Designing a minibinder against a DinB-like protein

The starting design was a helical minibinder of 92 residues with no reliably modelled position on its target, a DinB-like domain-containing protein from an unclassified Streptomyces. All structures and binding outcomes here were predicted, with no experimental measurements behind them.

Target sequence, possibly one domain of the protein: MTDTQREDPAEAVTAMVGHVLDLAATWTAWDGRPVRADDRVYTPHKAIRRVADHLVDHLAELEARLVGEEPLPDHWHASATTTEADLAPFTQDDLDEARSRLTRLARIWANRLGALTDDQLDRSPGEGWSFRELALHLRGSTYYADAVGKAS

Starting binder sequence: GKKMYDSAKETSERIDSLKAEARDAISSGKFTPVKKLILEDAMSYIARQLKKDIKYARRLAEAGDEEAKEELKKLLELQKTGRSELDKILNQ

Backbone model:
């Protein structure tokens, strides 16, 4: 335990989703031009998809580990590549769906993390992240939305 | 692990799939600037993952893992040739 108060992992995931959705609210004004960042391509649809996939994939990893099972492998992270669907305009309906989906995922994460003891959160799996480290890793998913940035 | 020792095969298959997709788009008249950008982004992702796989394979190889030494050779060859082969197709 450090001497300083650290951000609660459940709050970190909730704050990440809040930040993503704040940016997404501007994307109905997006000009339709994909954004290049770090030799990669991002769009509003891709950003939402990448955030949701990280929440789902790591939730699946966490749930498998809680019952003593090996997580299924995902060597490709196929969702990381740009698809034609990612290039579509970002409509109000898309924003409403993103809000609904990401808020529900954030709530699931917060409830699961809040049900774990500090020992469970901090237990080393040998290789990879503890659950606390995994939740704090999810905070980095703001990158996908930040790469798109505010529209206008 | 077992995943690491299949990394070069999986990477090679992904690159071959991108080359096939590029060739199909060109031959069907669907090779737009947008399609080119999508394929370039996909290759950039593969290159990033390949760099990570090489770093891991090198650590294992330096620790004496003979299978990792063989995998590292394959990964390095893909790093050297994979992007340039796709780029030739995309920029013809």
């Amino acid at each position: 335990m450090t001497d300083t108060q650290r951000e609660d992992p459940a709050e970190a995931v909730t704050a990440m989703v809040g930040h993503v959705l704040d940016l997404a609210a501007t994307w109905t004004a997006w000009d339709g031009r994909p954004v290049r960042a770090d030799d990669r391509v991002y769009t509003p649809h891709k950003a939402i998809r990448r955030v949701a996939d990280h929440l789902v994939d790591h939730l699946a990893e966490l749930e498998a580990r809680l019952v003593g099972e090996e997580p299924l492998p995902d060597h490709w992270h196929a969702s990381a590549t740009t698809t034609e669907a990612d290039l579509a305009p970002f409509t109000q309906d898309d924003l409403d769906e993103a809000r609904s989906r990401l808020t529900r995922l954030a709530r699931i994460w917060a409830n699961r993390l809040g049900a774990l003891t500090d020992d469970q959160l901090d237990r080393s799996p040998g290789e990879g992240w503890s659950f606390r480290e995994l939740a704090l890793h999810l905070r980095g998913s703001t990158y996908y939305a930040d790469a798109v940035g505010k529209a206008s | 692990g077992k995943k690491m020792y299949d990394s070069a095969k999986e990477t090679s298959e992904r690159i071959d799939s991108l080359k096939a997709e590029a060739r199909d788009a060109i031959s069907s008249g669907k090779f737009t600037p947008v399609k080119k950008l999508i394929l370039e982004d996909a290759m950039s992702y593969i290159a990033r993952q390949l760099k990570k796989d090489i770093k891991y394979a090198r650590r294992l190889a330096e620790a004496g893992d003979e299978e990792a030494k063989e995998e590292l050779k394959k990964l390095l060859e893909l790093q050297k040739t994979g992007r340039s082969e796709l780029d030739k197709i995309l920029n013809q």

Each candidate was made from, and compared with, the best design so far, called the working design. Residues belong to the binder unless marked as the target's.

The first candidate combined E10->Q + V34->L + I38->E + S44->F, in helices 1 and 2, where no contacts could yet be assigned. The takeaway was that predicted binding deteriorated. This candidate also lacked a dependable pose, leaving no structural explanation.

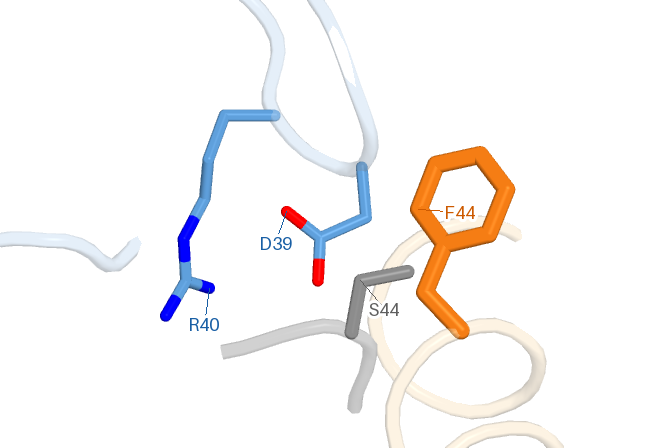
S44->F near target D39 and R40, with the old side chain gray, the new one orange and target residues blue. In every panel, a dashed line is a polar contact in that particular model; the description keeps to bonds found in a majority of the models.

Next came F31->L + V34->A, in a loop and helix 2 of the still unplaced binder. So edited, it was predicted to bind far more strongly, and became the working design. A defined pose appeared, with A34 grazing target L87 and L31 making no steady contact. The smaller alanine may have let helix 2 settle, though neither mutation was tested alone.

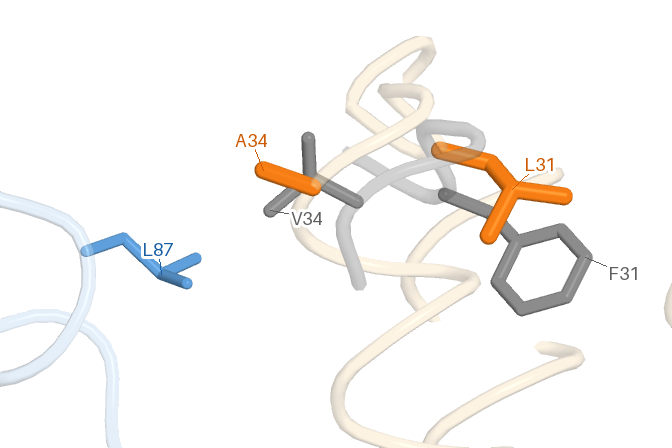
F31->L + V34->A, with target L87.

K35->H + I38->S changed a lysine that brushed target E84 and an isoleucine lying against target T83, E84 and L87. The pair weakened predicted binding. H35 rested on target E84, while S38 hydrogen-bonded to the backbone of target T82 but kept only target T83 of its old partners. The new bond probably could not repay the lost nonpolar packing.

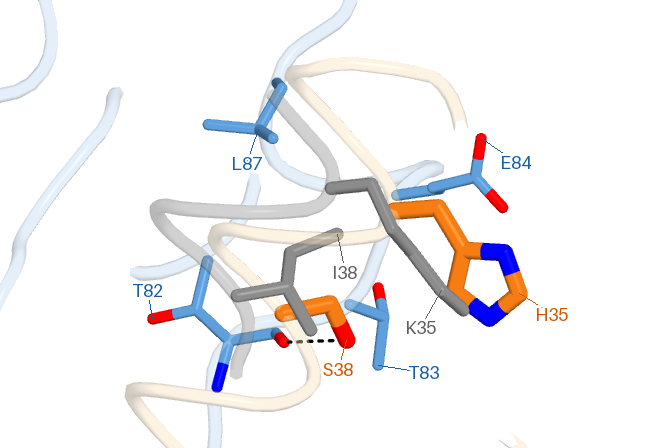
K35->H + I38->S beside target T82, T83, E84 and L87.

In L37->F + A42->I, the leucine had sat against target P34 and V41, and the alanine had just reached target T81. Here, predicted binding deteriorated sharply. No reliable pose remained, suggesting that one or both larger side chains did not fit.

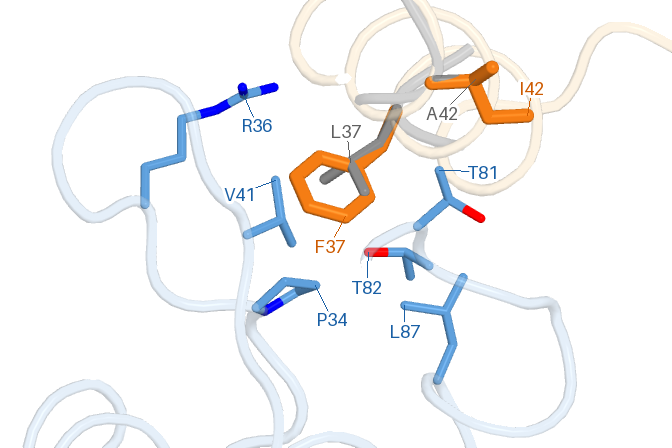
L37->F + A42->I overlaid on the earlier pose, near target P34, V41 and T81.

K35->S + E40->N + D41->E + R48->T altered four charged residues. K35 had grazed target E84, while E40, D41 and R48 formed salt bridges with target R36, K46 and D39, respectively. With these mutations, the binder was expected to bind far less strongly. It lost its defined placement, plausibly because several charge pairings were disturbed together.

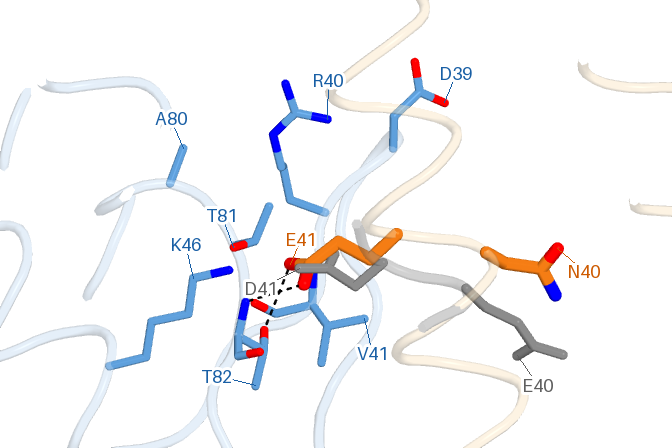
E40->N + D41->E among target D39, R40, V41, K46 and T82.

L37->F was then tried alone, replacing the leucine against target P34 and V41. It greatly weakened predicted binding. The pose again became uncertain, so phenylalanine sufficed to disrupt it, probably because its rigid ring was too bulky there.

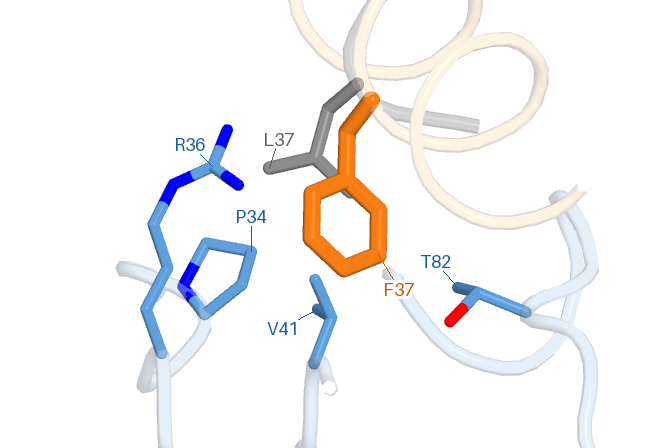
L37->F overlaid on the earlier pose, near target P34, R36 and V41.

T11->A changed a helix 1 residue with no lasting target contact. The predicted result was improved binding, and the mutation was kept. A11 made no steady contact either, but R14 and Y45 now met target W76, and I38 met target T82. Alanine favors helices more than threonine does, so the benefit may have been indirect.

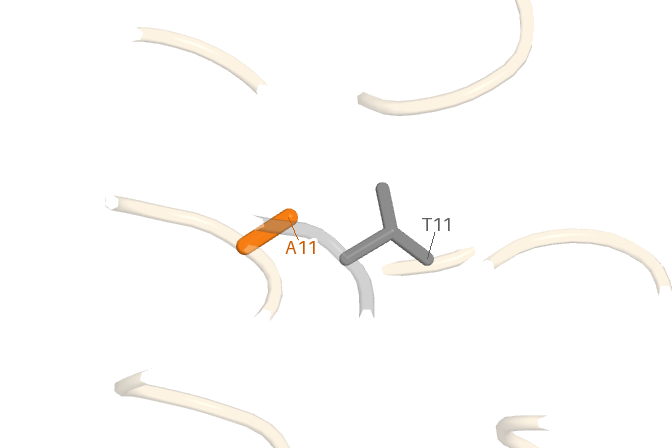
T11->A, with no target residue near enough to draw.

K35->S replaced a lysine that by now formed a salt bridge with target E84. Edited this way, the binder was predicted to bind far less strongly. Serine made no steady contact, and Q49 and D53 lost hydrogen bonds to target H75. The charge pair may have helped hold the whole helix in position.

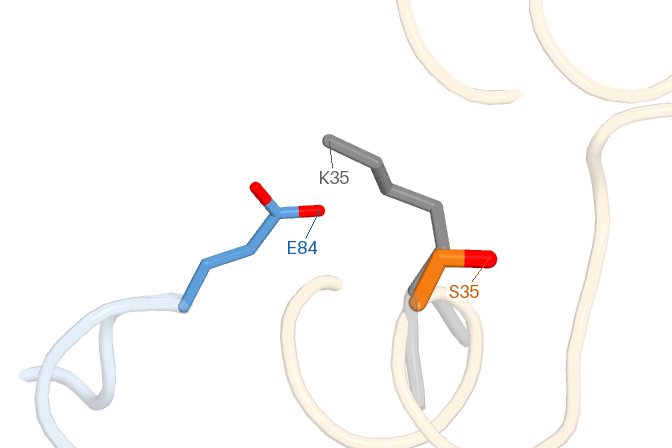
K35->S beside target E84.

L37->M + A42->R changed the leucine on target P34 and V41 and the alanine on target T81. The pair greatly weakened modelled binding. Both kept those partners, M37 added target R36, and R42 bonded to the backbone of target T82. However, I38, D41 and I46 each lost packing, as if the longer side chains had displaced their neighbors.

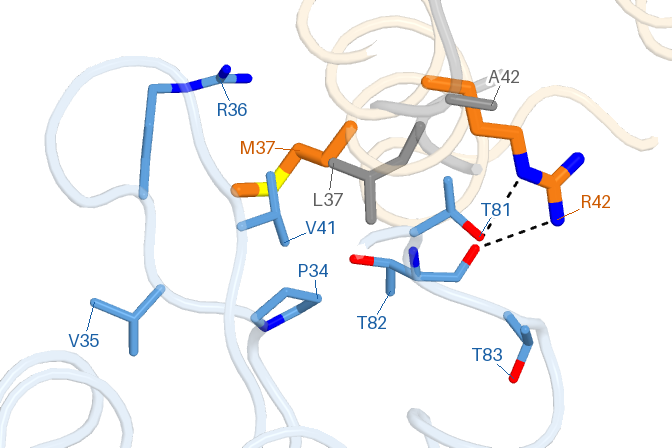
L37->M + A42->R near target P34, R36, V41, T81 and T82.

In M4->N + R14->L + Q49->T + D53->T, M4 had no steady partner, R14 and Q49 lay against target W76, and Q49 and D53 hydrogen-bonded to target H75. The upshot was poorer predicted binding. L14 and T49 still touched target W76, but Y45 no longer did, and both hydrogen bonds vanished. Threonine probably lacked the reach to make them.

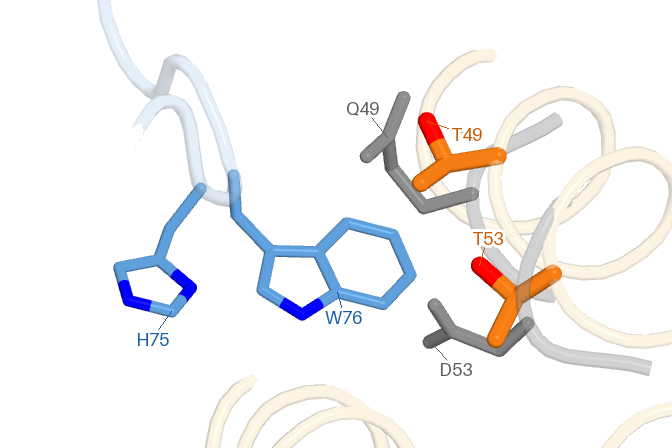
Q49->T + D53->T beside target H75 and W76.

S7->Q + S28->T + M43->L + S44->N changed three residues without steady contacts, plus S44, which skimmed target D39. This candidate was expected to bind more strongly, and became the working design. Only N44 engaged the target, packing against target D39 and hydrogen-bonding to its backbone. The longer amide may have helped, but its contribution was not isolated.

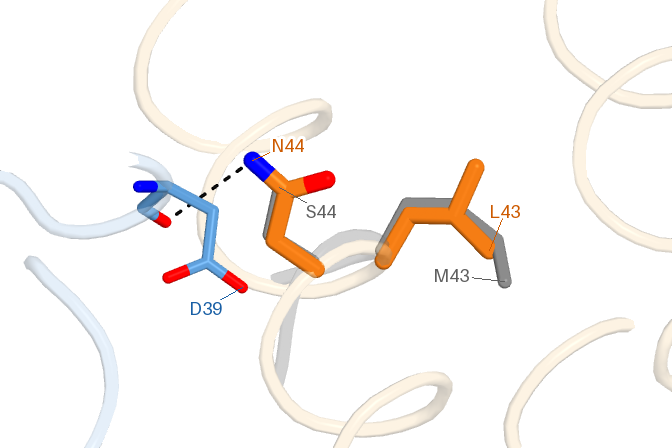
M43->L + S44->N, with target D39.

D41->E lengthened an aspartate that paired with target K46 and hydrogen-bonded to target V41 and T82. The mutation weakened predicted binding. Glutamate preserved those bonds, but L37 lost target P34 and I38 lost target T83 and E84. The extra methylene probably shifted the helix, showing that conserving charge need not conserve fit.

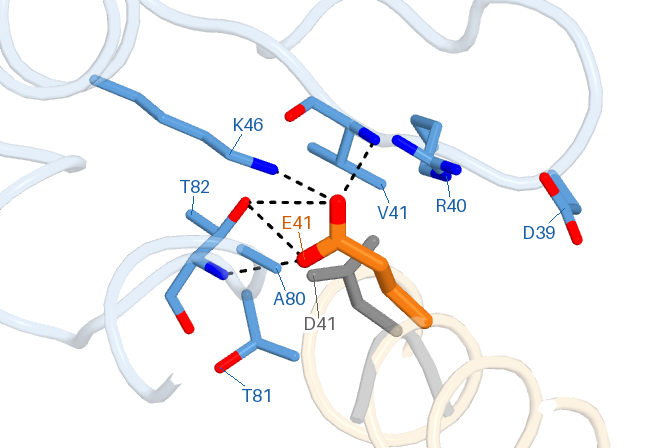
D41->E among target R40, V41, K46, T81 and T82.

In I38->L + Y45->W, the isoleucine had covered target T82, T83, E84 and L87. The tyrosine had lain against target W76, A80 and T81 and bonded to the backbone of target H75 and H77. The takeaway was a decline in predicted binding. Both replacements kept that packing, but W45 made neither backbone bond, plausibly for want of tyrosine's hydroxyl.

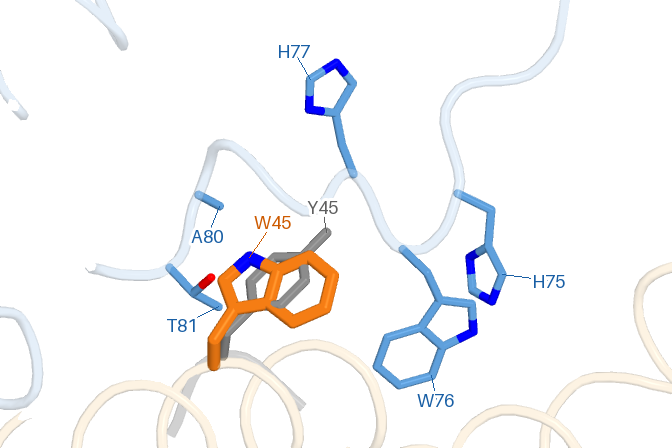
Y45->W among target H75, W76, H77, A80 and T81.

A34->M enlarged the alanine that lightly touched target L87. With methionine there, the binder was predicted to bind far less strongly. M34 pressed against target L87, while E10, A11 and R14 lost contacts with target W76. Added bulk may have tilted helix 1 away.

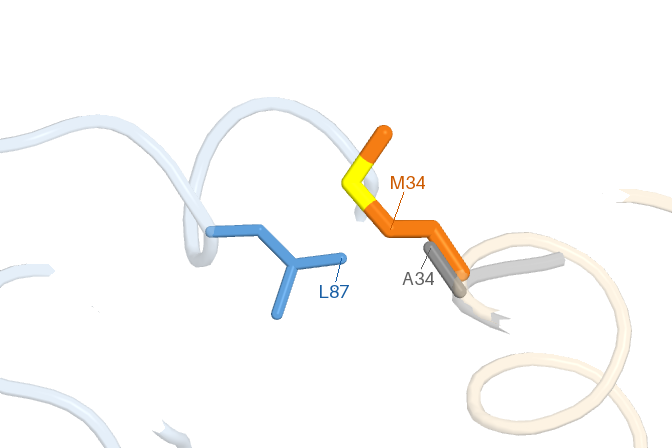
A34->M beside target L87.

A34->L + Q49->L changed the same alanine and a glutamine that hydrogen-bonded to target H75 and touched target W76. The pair weakened computed binding. L34 reached target P34 and L87, L49 kept only target W76, and E10 and A11 again lost their contacts. Both crowding at position 34 and the missing amide could have contributed.

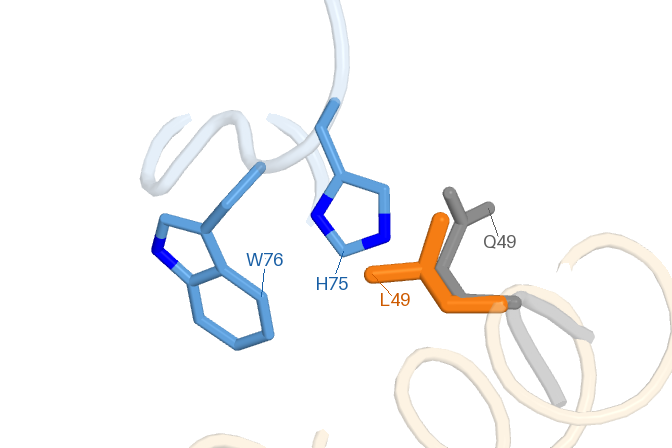
Q49->L beside target H75 and W76.

E85->L altered a helix 3 residue with no steady target partner. In the prediction, binding improved, and the mutation was carried forward. L85 also stayed off the interface, while Q7 gained contact with target H75 and E40 paired with target R36. The contacts did not explain how this indirect effect arose.

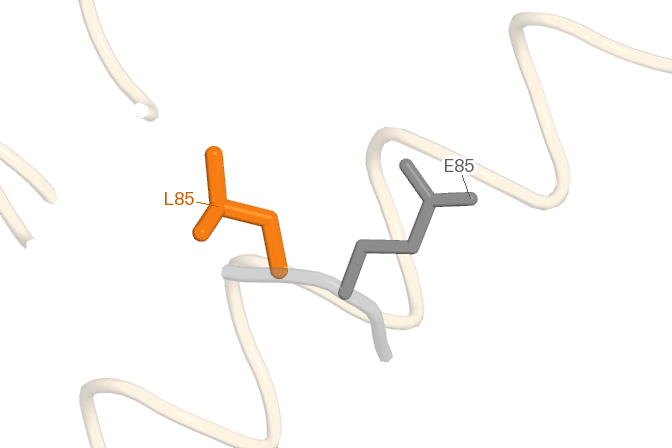
E85->L, with no target residue near enough to draw.

R14->L + Y45->L replaced two residues resting on target W76, including the tyrosine bonded to the backbone of target H75 and H77. So changed, the binder was expected to bind far less strongly. Both leucines still touched target W76, but those hydrogen bonds disappeared, and N44 and R48 each lost a contact with target D39. Nonpolar packing alone apparently could not replace the polar interactions.

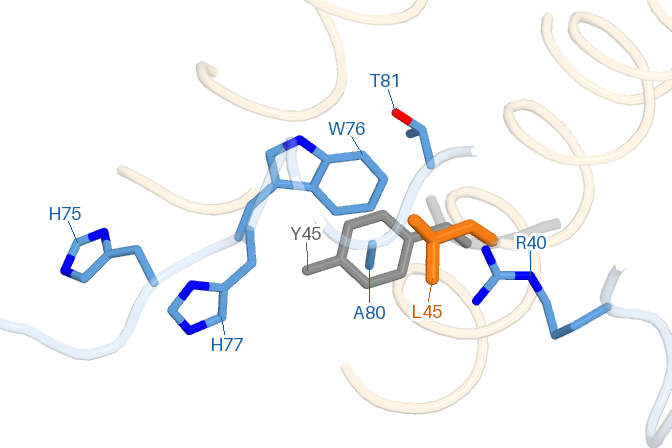
Y45->L among target R40, H75, W76, H77, A80 and T81.

I38->F replaced the isoleucine lying across target T82, T83 and E84. It weakened predicted binding. F38 kept those partners and added target L87, but K35 lost its salt bridge with target E84, perhaps because the ring crowded it.

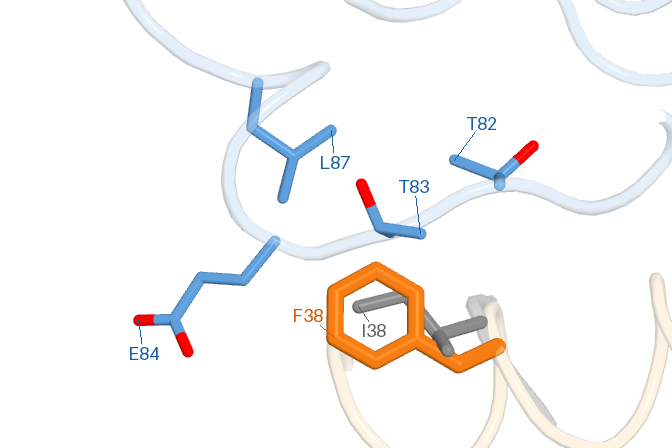
I38->F beside target T82, T83, E84 and L87.

The best design overall carried S7->Q + T11->A + S28->T + F31->L + V34->A + M43->L + S44->N + E85->L. It had a confidently modelled interface and was predicted to bind far better than the start.

Final binder sequence: GKKMYDQAKEASERIDSLKAEARDAISTGKLTPAKKLILEDALNYIARQLKKDIKYARRLAEAGDEEAKEELKKLLELQKTGRSLLDKILNQ

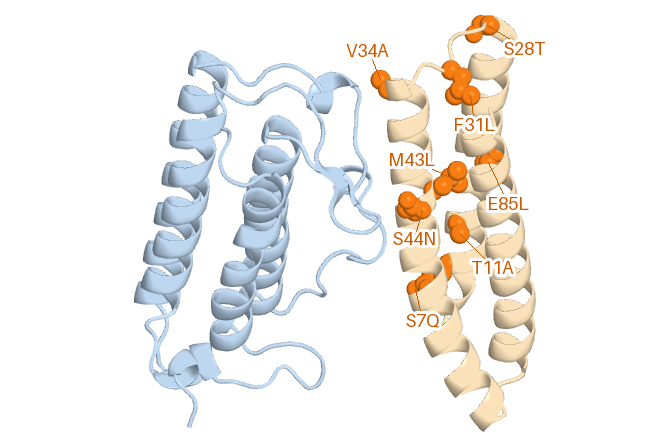
The final complex, with the target pale blue, the binder pale orange and side chains that differ from the start as orange spheres.

For this target, the predictions favored an interface carried by helix 2. They favored a small alanine at 34 and moderately sized aliphatic side chains nearby: L37 against target P34 and V41, and I38 against target T82 through E84. Charges were complementary, with K35, E40, D41 and R48 meeting target E84, R36, K46 and D39, respectively. Single mutations supported both the lysine at 35 and the short aspartate at 41.

Around target H75 through H77, the predictions favored hydrogen-bonding side chains, namely Y45, Q49 and D53, although these were only changed in combinations. R14 and I46 added packing on target W76, and N44 on target D39, while A11 and L85 helped without steady contacts in the final model. The predictions disfavored extra bulk at 34, aromatic rings at 37 or 38, a longer acid at 41, and new local contacts gained at the cost of established ones elsewhere.